# Designing a minibinder against MnmG, substitution by substitution

The target is the tRNA-5-carboxymethylaminomethyl-2-thiouridine(34) synthesis protein MnmG from Gammaproteobacteria, possibly a single domain of it.

Target sequence: MQAKYHGYIERQQEEIERQQRNEHKHLPADLNYQQVRGLSAEVCEKLAATRPETIGQAARIPGMTPAAVSLLLVYLKKAGQARQSA

Starting minibinder, 94 residues: GPARDALEERLVVRLARYFDRGLRYVRRIRRLLAAGRGRRRIRRLLRRLRRTVDLVIATKDRIVRVSDSSAIAGHVLIQAVTITKMLIRLEAAQ

Computed backbone of the complex, before any changes:
């Protein structure tokens, strides 16, 4: 069982290092965190109180997880697509 | 398209729920280990954590297949690796 997970970790760690690039990605000042699907009320409150300027700043807030960061990212992607009108 | 974006969001939300569930199991196991008690309960919680980790990995794989965003792909990979490392360390503590 552990051998399966160790091999998995090594393969995925290399890919993660290649894909790490988003600490400076900007968070809009007008972001309504309550519209981000999946965020807990506690995380929403922390984000609203702190108002981080970047994904990296958000990720460093106590209580933030990679899960919460991924929810922010998918929300921002959808919000950016909604602003692309014909 | 819109159907793919909706699927991506549903899967990312589902992954976040599995990851948070996994973290709750990790915290429970850590508490029991610190107390030096509950070996049978620790073994049961480890089995639940392992099943949850497998769900995290499977859900991450689905997201990576549909997402065109390297930022999203990277952060779901971080979730899977993070919880898997926690499982490995807790199993080694047994």
């Amino acid at each position: 069982m552990q051998a399966k997970y160790h091999g998995y970790i090594e393969r995925q760690q290399e890919e993660i290092e290649r894909q790490q690039r988003n600490e400076h990605k900007h968070l809009p000042a007008d972001l309504n965190y309550q519209q981000v699907r999946g965020l807990s009320a506690e995380v929403c409150e922390k984000l609203a109180a702190t108002r981080p300027e970047t994904i990296g700043q958000a990720a460093r807030i106590p209580g933030m997880t990679p899960a919460a960061v991924s929810l922010l990212l998918v929300y921002l992607k959808k919000a950016g697509q909604a602003r692309q009108s014909a | 398209g819109p159907a793919r974006d909706a699927l991506e969001e549903r899967l990312v939300v589902r992954l976040a729920r599995y990851f948070d569930r996994g973290l709750r199991y990790v915290r429970r196991i850590r508490r029991l280990l610190a107390a030096g008690r509950g070996r049978r309960r620790i073994r049961r919680l480890l089995r639940r954590l392992r099943r949850t980790v497998d769900l995290v990995i499977a859900t991450k794989d689905r997201i990576v297949r549909v997402s065109d965003s390297s930022a999203i792909a990277g952060h779901v990979l971080i979730q899977a690796v993070t919880i898997t490392k926690m499982l490995i360390r807790l199993e080694a503590a047994q």

All structures and binding outcomes here are computer predictions, not measurements.

## 1. I78→E/Q79→F

The predicted effect of I78→E/Q79→F is strongly negative. Both positions lie in the binder's third helix. I78 rests against the target's I16 and P66, whereas glutamate keeps only I16 and brings a charge into nonpolar surroundings. Phenylalanine still meets the target's P66 and A67, but it cannot make the hydrogen bonds that Q79 forms with the P66 backbone and with S70. Either substitution could be responsible, and the starting sequence remains the working design.

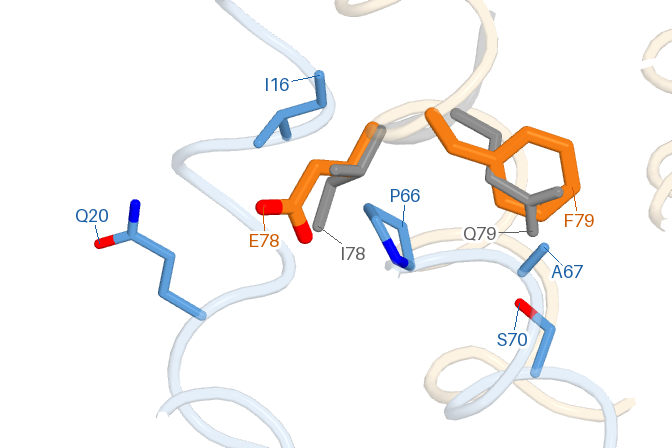
I78→E/Q79→F near target I16, P66, A67 and S70, with old side chains in gray, new ones in orange and target residues in blue. Dashes in these pictures mark polar contacts in a single prediction; the discussion ignores those that don't recur across predictions.

## 2. L77→R

L77→R is predicted to be beneficial. In the third helix, leucine lies against the target's Q12, E15 and I16, a largely polar patch with which its side chain cannot hydrogen-bond. Arginine preserves the contacts with E15 and I16 and adds hydrogen bonds to the target's Q12 and Q19. The binder's K60 also gains a bond to Q12. Arginine probably suits this site because it combines a greasy stem with a tip that donates hydrogen bonds. R77 enters the working design.

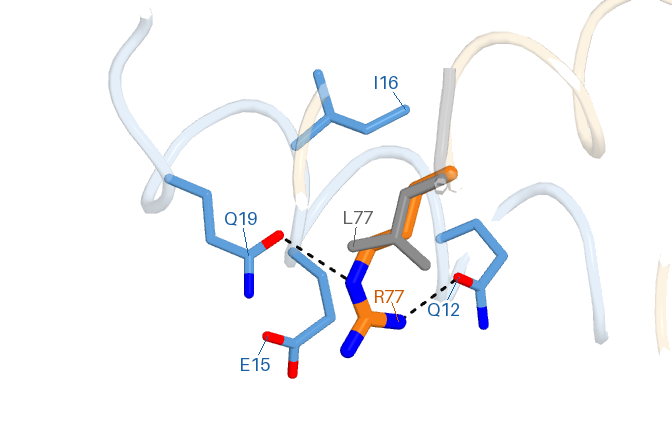
L77→R beside target Q12, E15, I16 and Q19.

## 3. K60→E/L87→I

K60→E/L87→I is predicted to be neutral. From the second helix, the binder's K60 hydrogen-bonds to the target's Y8 and Q12. Glutamate retains the bond to Y8, whose hydroxyl can act as donor or acceptor, and loses the one to Q12. In the third helix, isoleucine takes over leucine's contact with target Y5. The charge reversal at position 60 appears tolerable, but neither substitution is kept.

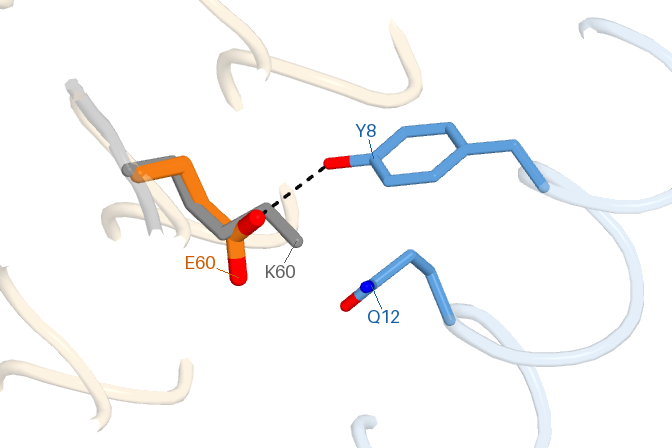
K60→E with target Y8 and Q12.

## 4. K60→L/D68→Y

With K60→L/D68→Y, predicted binding is essentially unchanged. Leucine gives up the lysine's hydrogen bonds and only grazes the target's Y8 and Q12. In the loop before the binder's third helix, tyrosine removes the salt bridge from D68 to target K77. These polar links may be dispensable, or a new hydrogen bond from the binder's S70 to the backbone of target Q20 may compensate. The working design keeps K60 and D68.

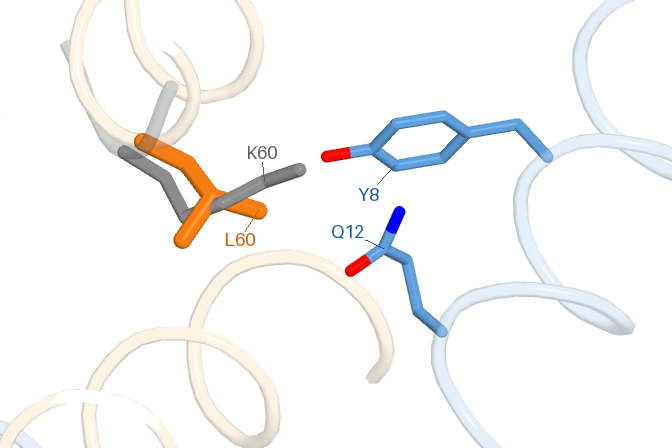
K60→L next to target Y8 and Q12.

## 5. R50→N/R77→F

R50→N/R77→F is predicted to be deleterious. Asparagine in the second helix maintains contact with the target's M1 and adds a hydrogen bond to Y5. Phenylalanine at position 77 lies against the target's Q12 and E15, but the hydrogen bonds to Q12 and Q19 disappear, as do the contact with I16 and the bond from binder K60 to Q12. Given step 2, losing the arginine is the likelier cause, although this pair cannot prove it. Both substitutions are dropped.

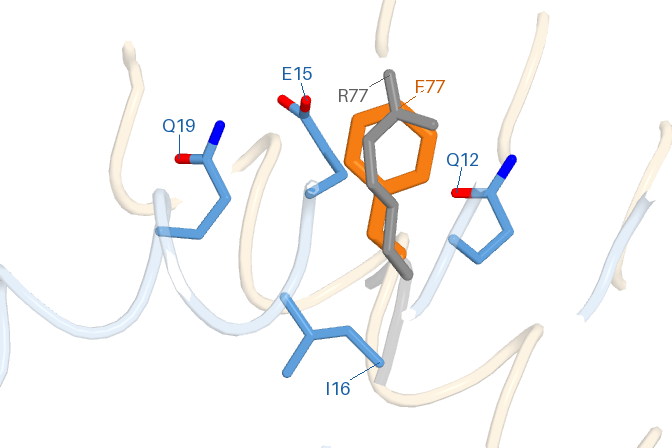
R77→F among target Q12, E15, I16 and Q19.

## 6. D54→W

The prediction for D54→W is neutral. The aspartate, in the binder's second helix, forms a salt bridge with target K4 and a hydrogen bond to Y5. Tryptophan finds no lasting partner, and the binder's I57 loses touch with Y5 too. Exposed polar pairs often contribute little because water competes for both partners, which may explain why these losses go unpunished. D54 stays.

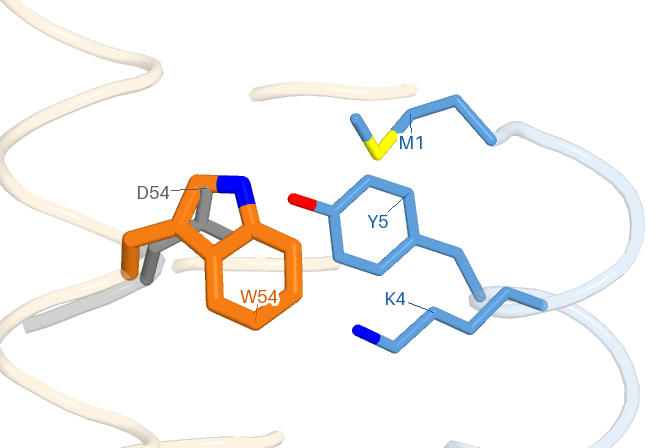
D54→W near target M1, K4 and Y5.

## 7. V12→E/R77→H

V12→E/R77→H has a large negative predicted effect. V12, in the binder's first helix, nestles against the target's S70, L71 and V74. Glutamate holds on to V74 alone, and the neighbouring binder residue V13 loses L71. Histidine at position 77 still hydrogen-bonds to target Q12 but no longer to Q19. A charge on the nonpolar L71 and V74 surface is a plausible cause, though the histidine may share the blame. The pair is discarded.

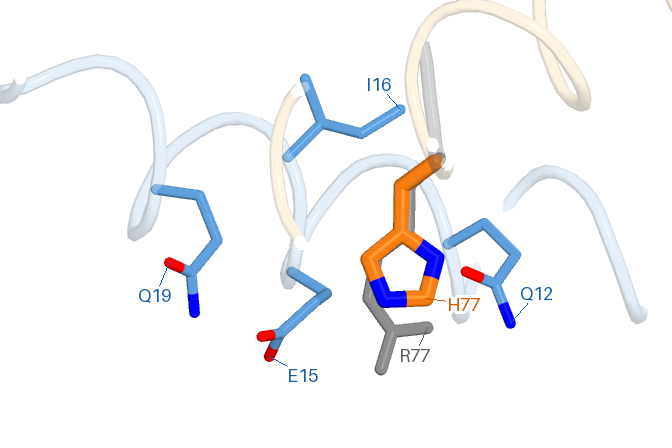
R77→H facing target Q12, E15, I16 and Q19.

## 8. R10→K/Q79→H

R10→K/Q79→H is predicted to be strongly deleterious. Position 10, in the first helix, hardly engages the target with either side chain. Histidine at 79 keeps the glutamine's contacts with target P66, A67 and S70 and even adds hydrogen bonds to the P66 and A67 backbone, so the local contacts do not explain the result.

Farther away, the binder's E8 loses target V74 and its V13 loses target L71. A rigid ring at 79 may disturb how the helices sit, which would also fit step 1, but neither step tests it alone. The working design is unchanged.

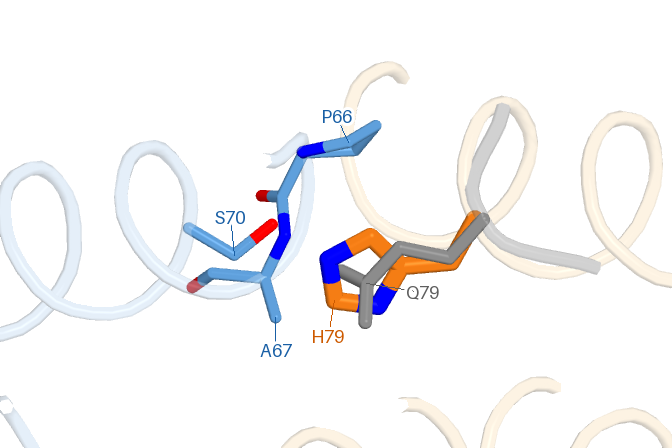
Q79→H with target P66, A67 and S70.

## 9. V12→R/S67→T

For V12→R/S67→T, the predicted effect is again large and negative. The binder can no longer be placed reliably on the target, so there are no new contacts to interpret. S67 is a loop residue that only brushes target K77, and threonine is a mild replacement. Suspicion therefore falls on the long, charged arginine where valine fitted against the target's S70, L71 and V74. Both charged replacements of V12 accompany severe losses, though each comes with another substitution. V12 and S67 remain.

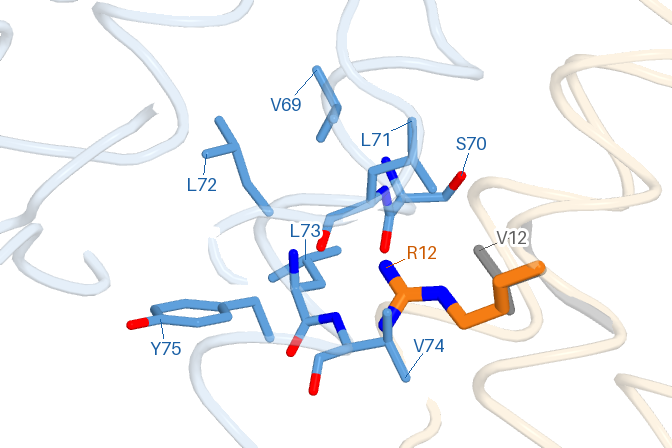
V12→R laid onto the earlier design's pose, beside target residues V69 to Y75.

## 10. G1→S/T84→V

G1→S/T84→V makes no appreciable difference to predicted binding. The binder's first residue has no stable contact with the target in either form. In the third helix, valine has much the same shape as threonine, retains its contacts with target Y5 and I9, and adds Y8. The threonine hydroxyl seems unnecessary, but a more hydrophobic side chain brings no clear gain, and the pair is not adopted.

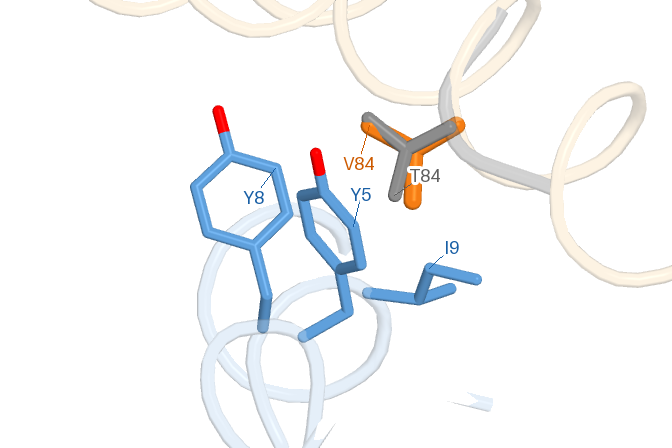
T84→V against target Y5, Y8 and I9.

## 11. A71→Y

The predicted effect of A71→Y is negative. Near the start of the third helix, alanine sits against the target's N22 and L73. Tyrosine keeps both and extends to K25, so no lost contact accounts for the decline. The ring may be awkward to accommodate next to this target loop. Because the substitution is made alone, the preference for alanine over tyrosine belongs to this position, and A71 is retained.

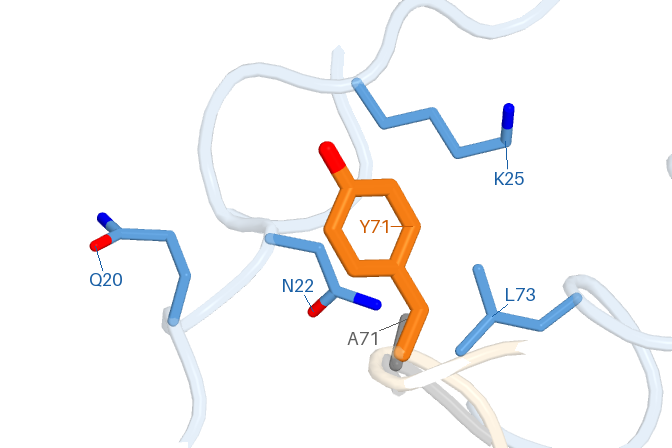
A71→Y near target Q20, N22, K25 and L73.

## 12. E8→Q

E8→Q is predicted to be neutral. The glutamate in the binder's first helix touches target V74 and forms a salt bridge with target K77. Glutamine, similar in size but uncharged, keeps the former and loses the latter. The binder's D5 and D68 also pair with that lysine, which may make this bridge redundant. The working design keeps E8.

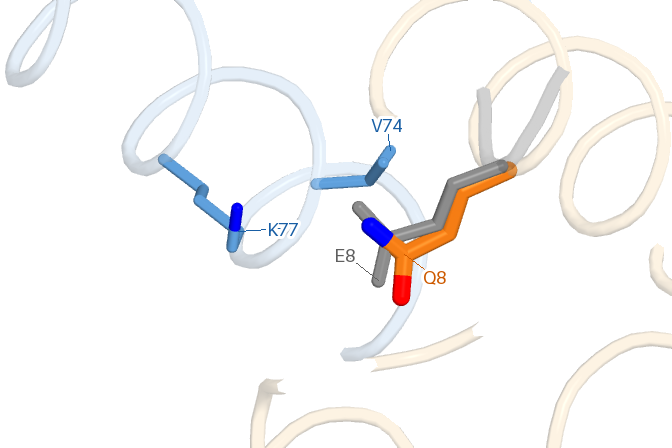
E8→Q beside target V74 and K77.

## 13. H75→S/I88→V

H75→S/I88→V has a positive predicted effect. Both substitutions shrink side chains in the third helix. H75 leans on the target's V69 and L73, while serine instead engages target S70, hydrogen-bonding through both its side chain and its backbone. Valine at 88 preserves the contact with target Y5.

The rest of the helix adjusts as well: the binder's A71 makes a backbone hydrogen bond to target N22, its I72 reaches target K77, and its T82 meets target P66. The helix may be seated better, but the gain cannot be assigned to one substitution. Both join R77 in the working design.

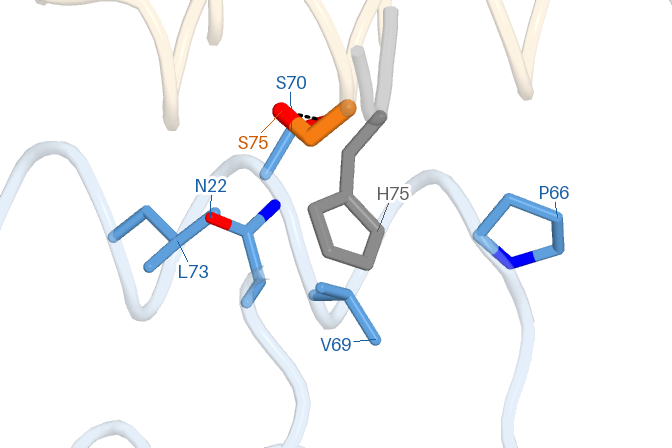
H75→S with target N22, P66, V69, S70 and L73.

## 14. R50→L/L87→R

Predicted binding holds level with R50→L/L87→R. In the second helix, leucine makes a firmer contact with target Y5 than R50 does. In the third, arginine surrenders L87's contact with that same ring and only skims Q2 and Y5. The two effects may cancel, or both positions may simply be permissive. Neither substitution is carried forward.

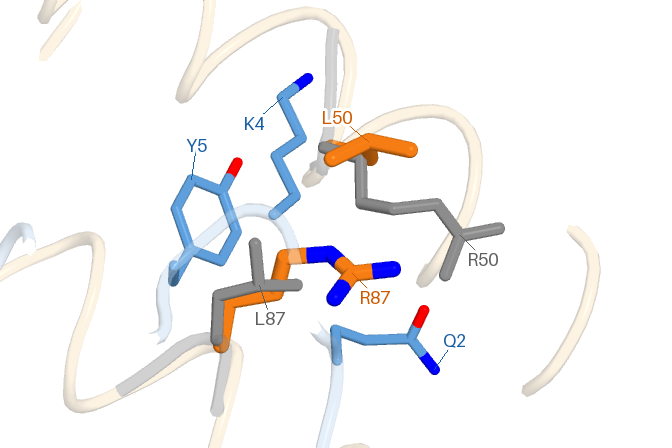
R50→L/L87→R around target Q2, K4 and Y5.

## 15. S75→Y

S75→Y is predicted to be neutral. Tyrosine loses the serine's hydrogen bonds to target S70 but spreads across the target's R21, P66, V69, S70 and L73. Broader packing plausibly makes up for the lost bonds. This qualifies step 13: since a large ring does about as well as serine, position 75 does not simply demand a small residue. S75 stays in the working design.

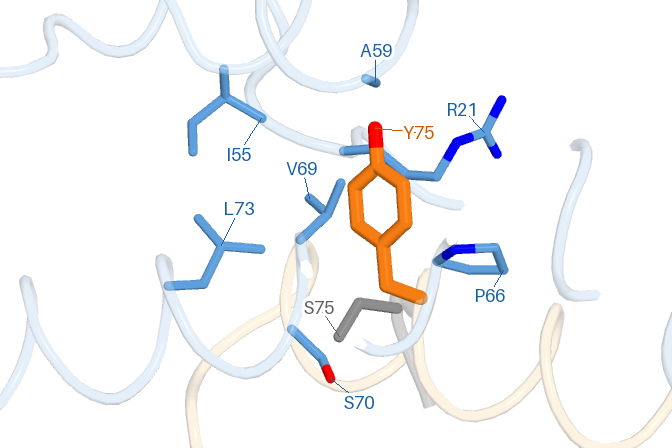
S75→Y among target R21, P66, V69, S70 and L73.

## 16. E9→D

The effect of E9→D is predicted to be negligible. Although shorter than glutamate, aspartate in the first helix still forms salt bridges with the target's R37 and K78 and still touches V74. The side chain's length therefore seems flexible. The need for its charge is untested, since both residues are acidic. E9 is kept.

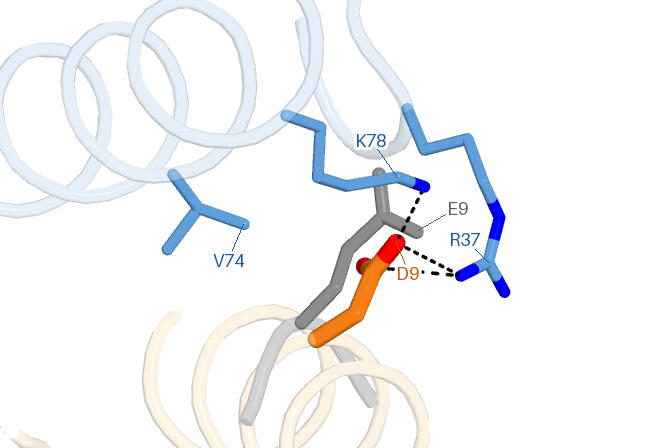
E9→D with target R37, V74 and K78.

## 17. D54→E/T82→D

D54→E/T82→D comes out neutral in the prediction. Glutamate at 54 preserves the salt bridge to target K4 and the hydrogen bond to Y5, and it also lies against the Y5 ring. Aspartate at 82, in the third helix, largely withdraws from target P66. The result agrees with the tolerance of position 54 in step 6 and suggests that T82's contact is not critical. The pair is set aside.

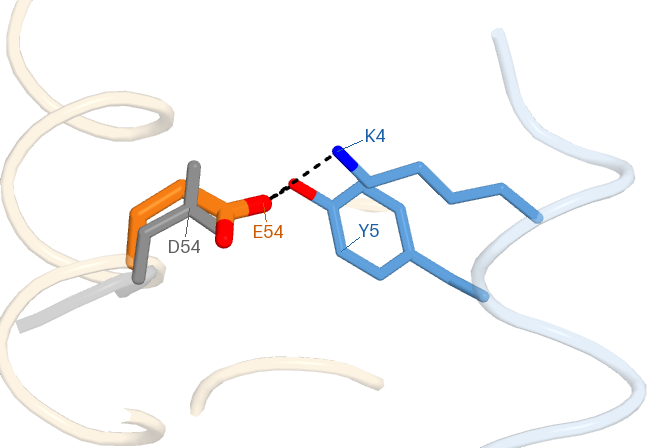
D54→E next to target K4 and Y5.

## 18. Q79→A

Q79→A is predicted to be neutral. Alanine retains contact with target P66 but gives up A67 and the hydrogen bond to S70. That bond is thus unlikely to be essential, at least in this working design. If position 79 drives the losses in steps 1 and 8, the bulk or rigidity of a ring explains them better than the absence of glutamine does. Q79 remains.

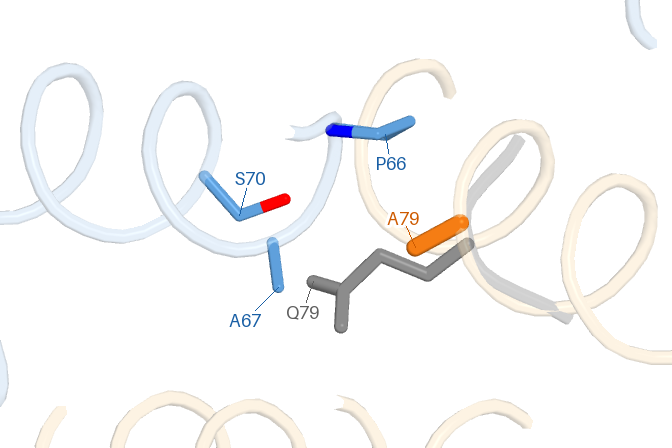
Q79→A beside target P66, A67 and S70.

## 19. A80→R/T84→H

The predicted effect of A80→R/T84→H is neutral. In the third helix, A80 lightly touches target Y8 and T84 rests on target Y5 and I9, but neither replacement makes a stable contact. The binder shifts position: its D54 loses target K4 and Y5, its I78 gains target Q19, and its R77 comes close to the like-charged target R18. The contacts do not explain why this costs so little, and the pair is not kept.

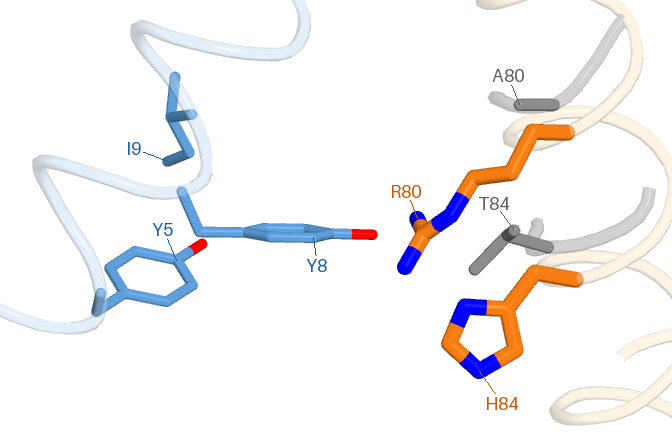
A80→R/T84→H near target Y5, Y8 and I9.

## The resulting design

The best design is the one from step 13, which carries H75→S/L77→R/I88→V. It is predicted to bind better than the starting sequence, and its interface is modelled with confidence.

Final sequence: GPARDALEERLVVRLARYFDRGLRYVRRIRRLLAAGRGRRRIRRLLRRLRRTVDLVIATKDRIVRVSDSSAIAGSVRIQAVTITKMLVRLEAAQ

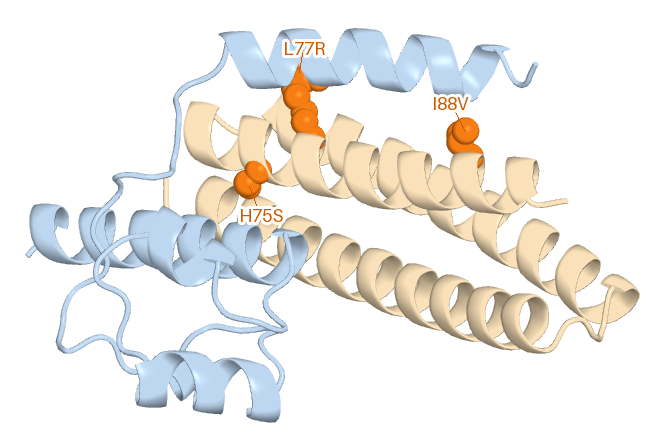
The whole final complex, with the target in pale blue, the binder in pale orange and the side chains that differ from the start as orange spheres.

## What this target wants from a binder

The predictions favor a compact hydrophobic residue at binder position 12, against the target's S70, L71 and V74. They also favor keeping the nonpolar I78 against the target's I16 and P66. Charged residues at either position are best avoided, though that evidence comes from paired substitutions.

The clearest single gain is arginine at binder position 77, which can both pack and donate hydrogen bonds at the target's Q12, E15, I16 and Q19 patch. Serine at 75 together with valine at 88 is also favored, and tyrosine does comparably well at 75. Binder position 71 prefers alanine to tyrosine. Position 79, beside the target's P66, accepts glutamine or alanine, while both designs with a ring there fare much worse.

Acidic binder residues complement the target's K4, R37, K77 and K78, but the salt bridges from positions 8, 54 and 68 each appear dispensable. Binder positions 50, 60, 84 and 87, around the target's Y5 and Y8, also tolerate varied side chains. The predictions favor preserving the nonpolar fit of the first and third helices and matching the polar patch at position 77, over adding bulk simply to touch more of the target.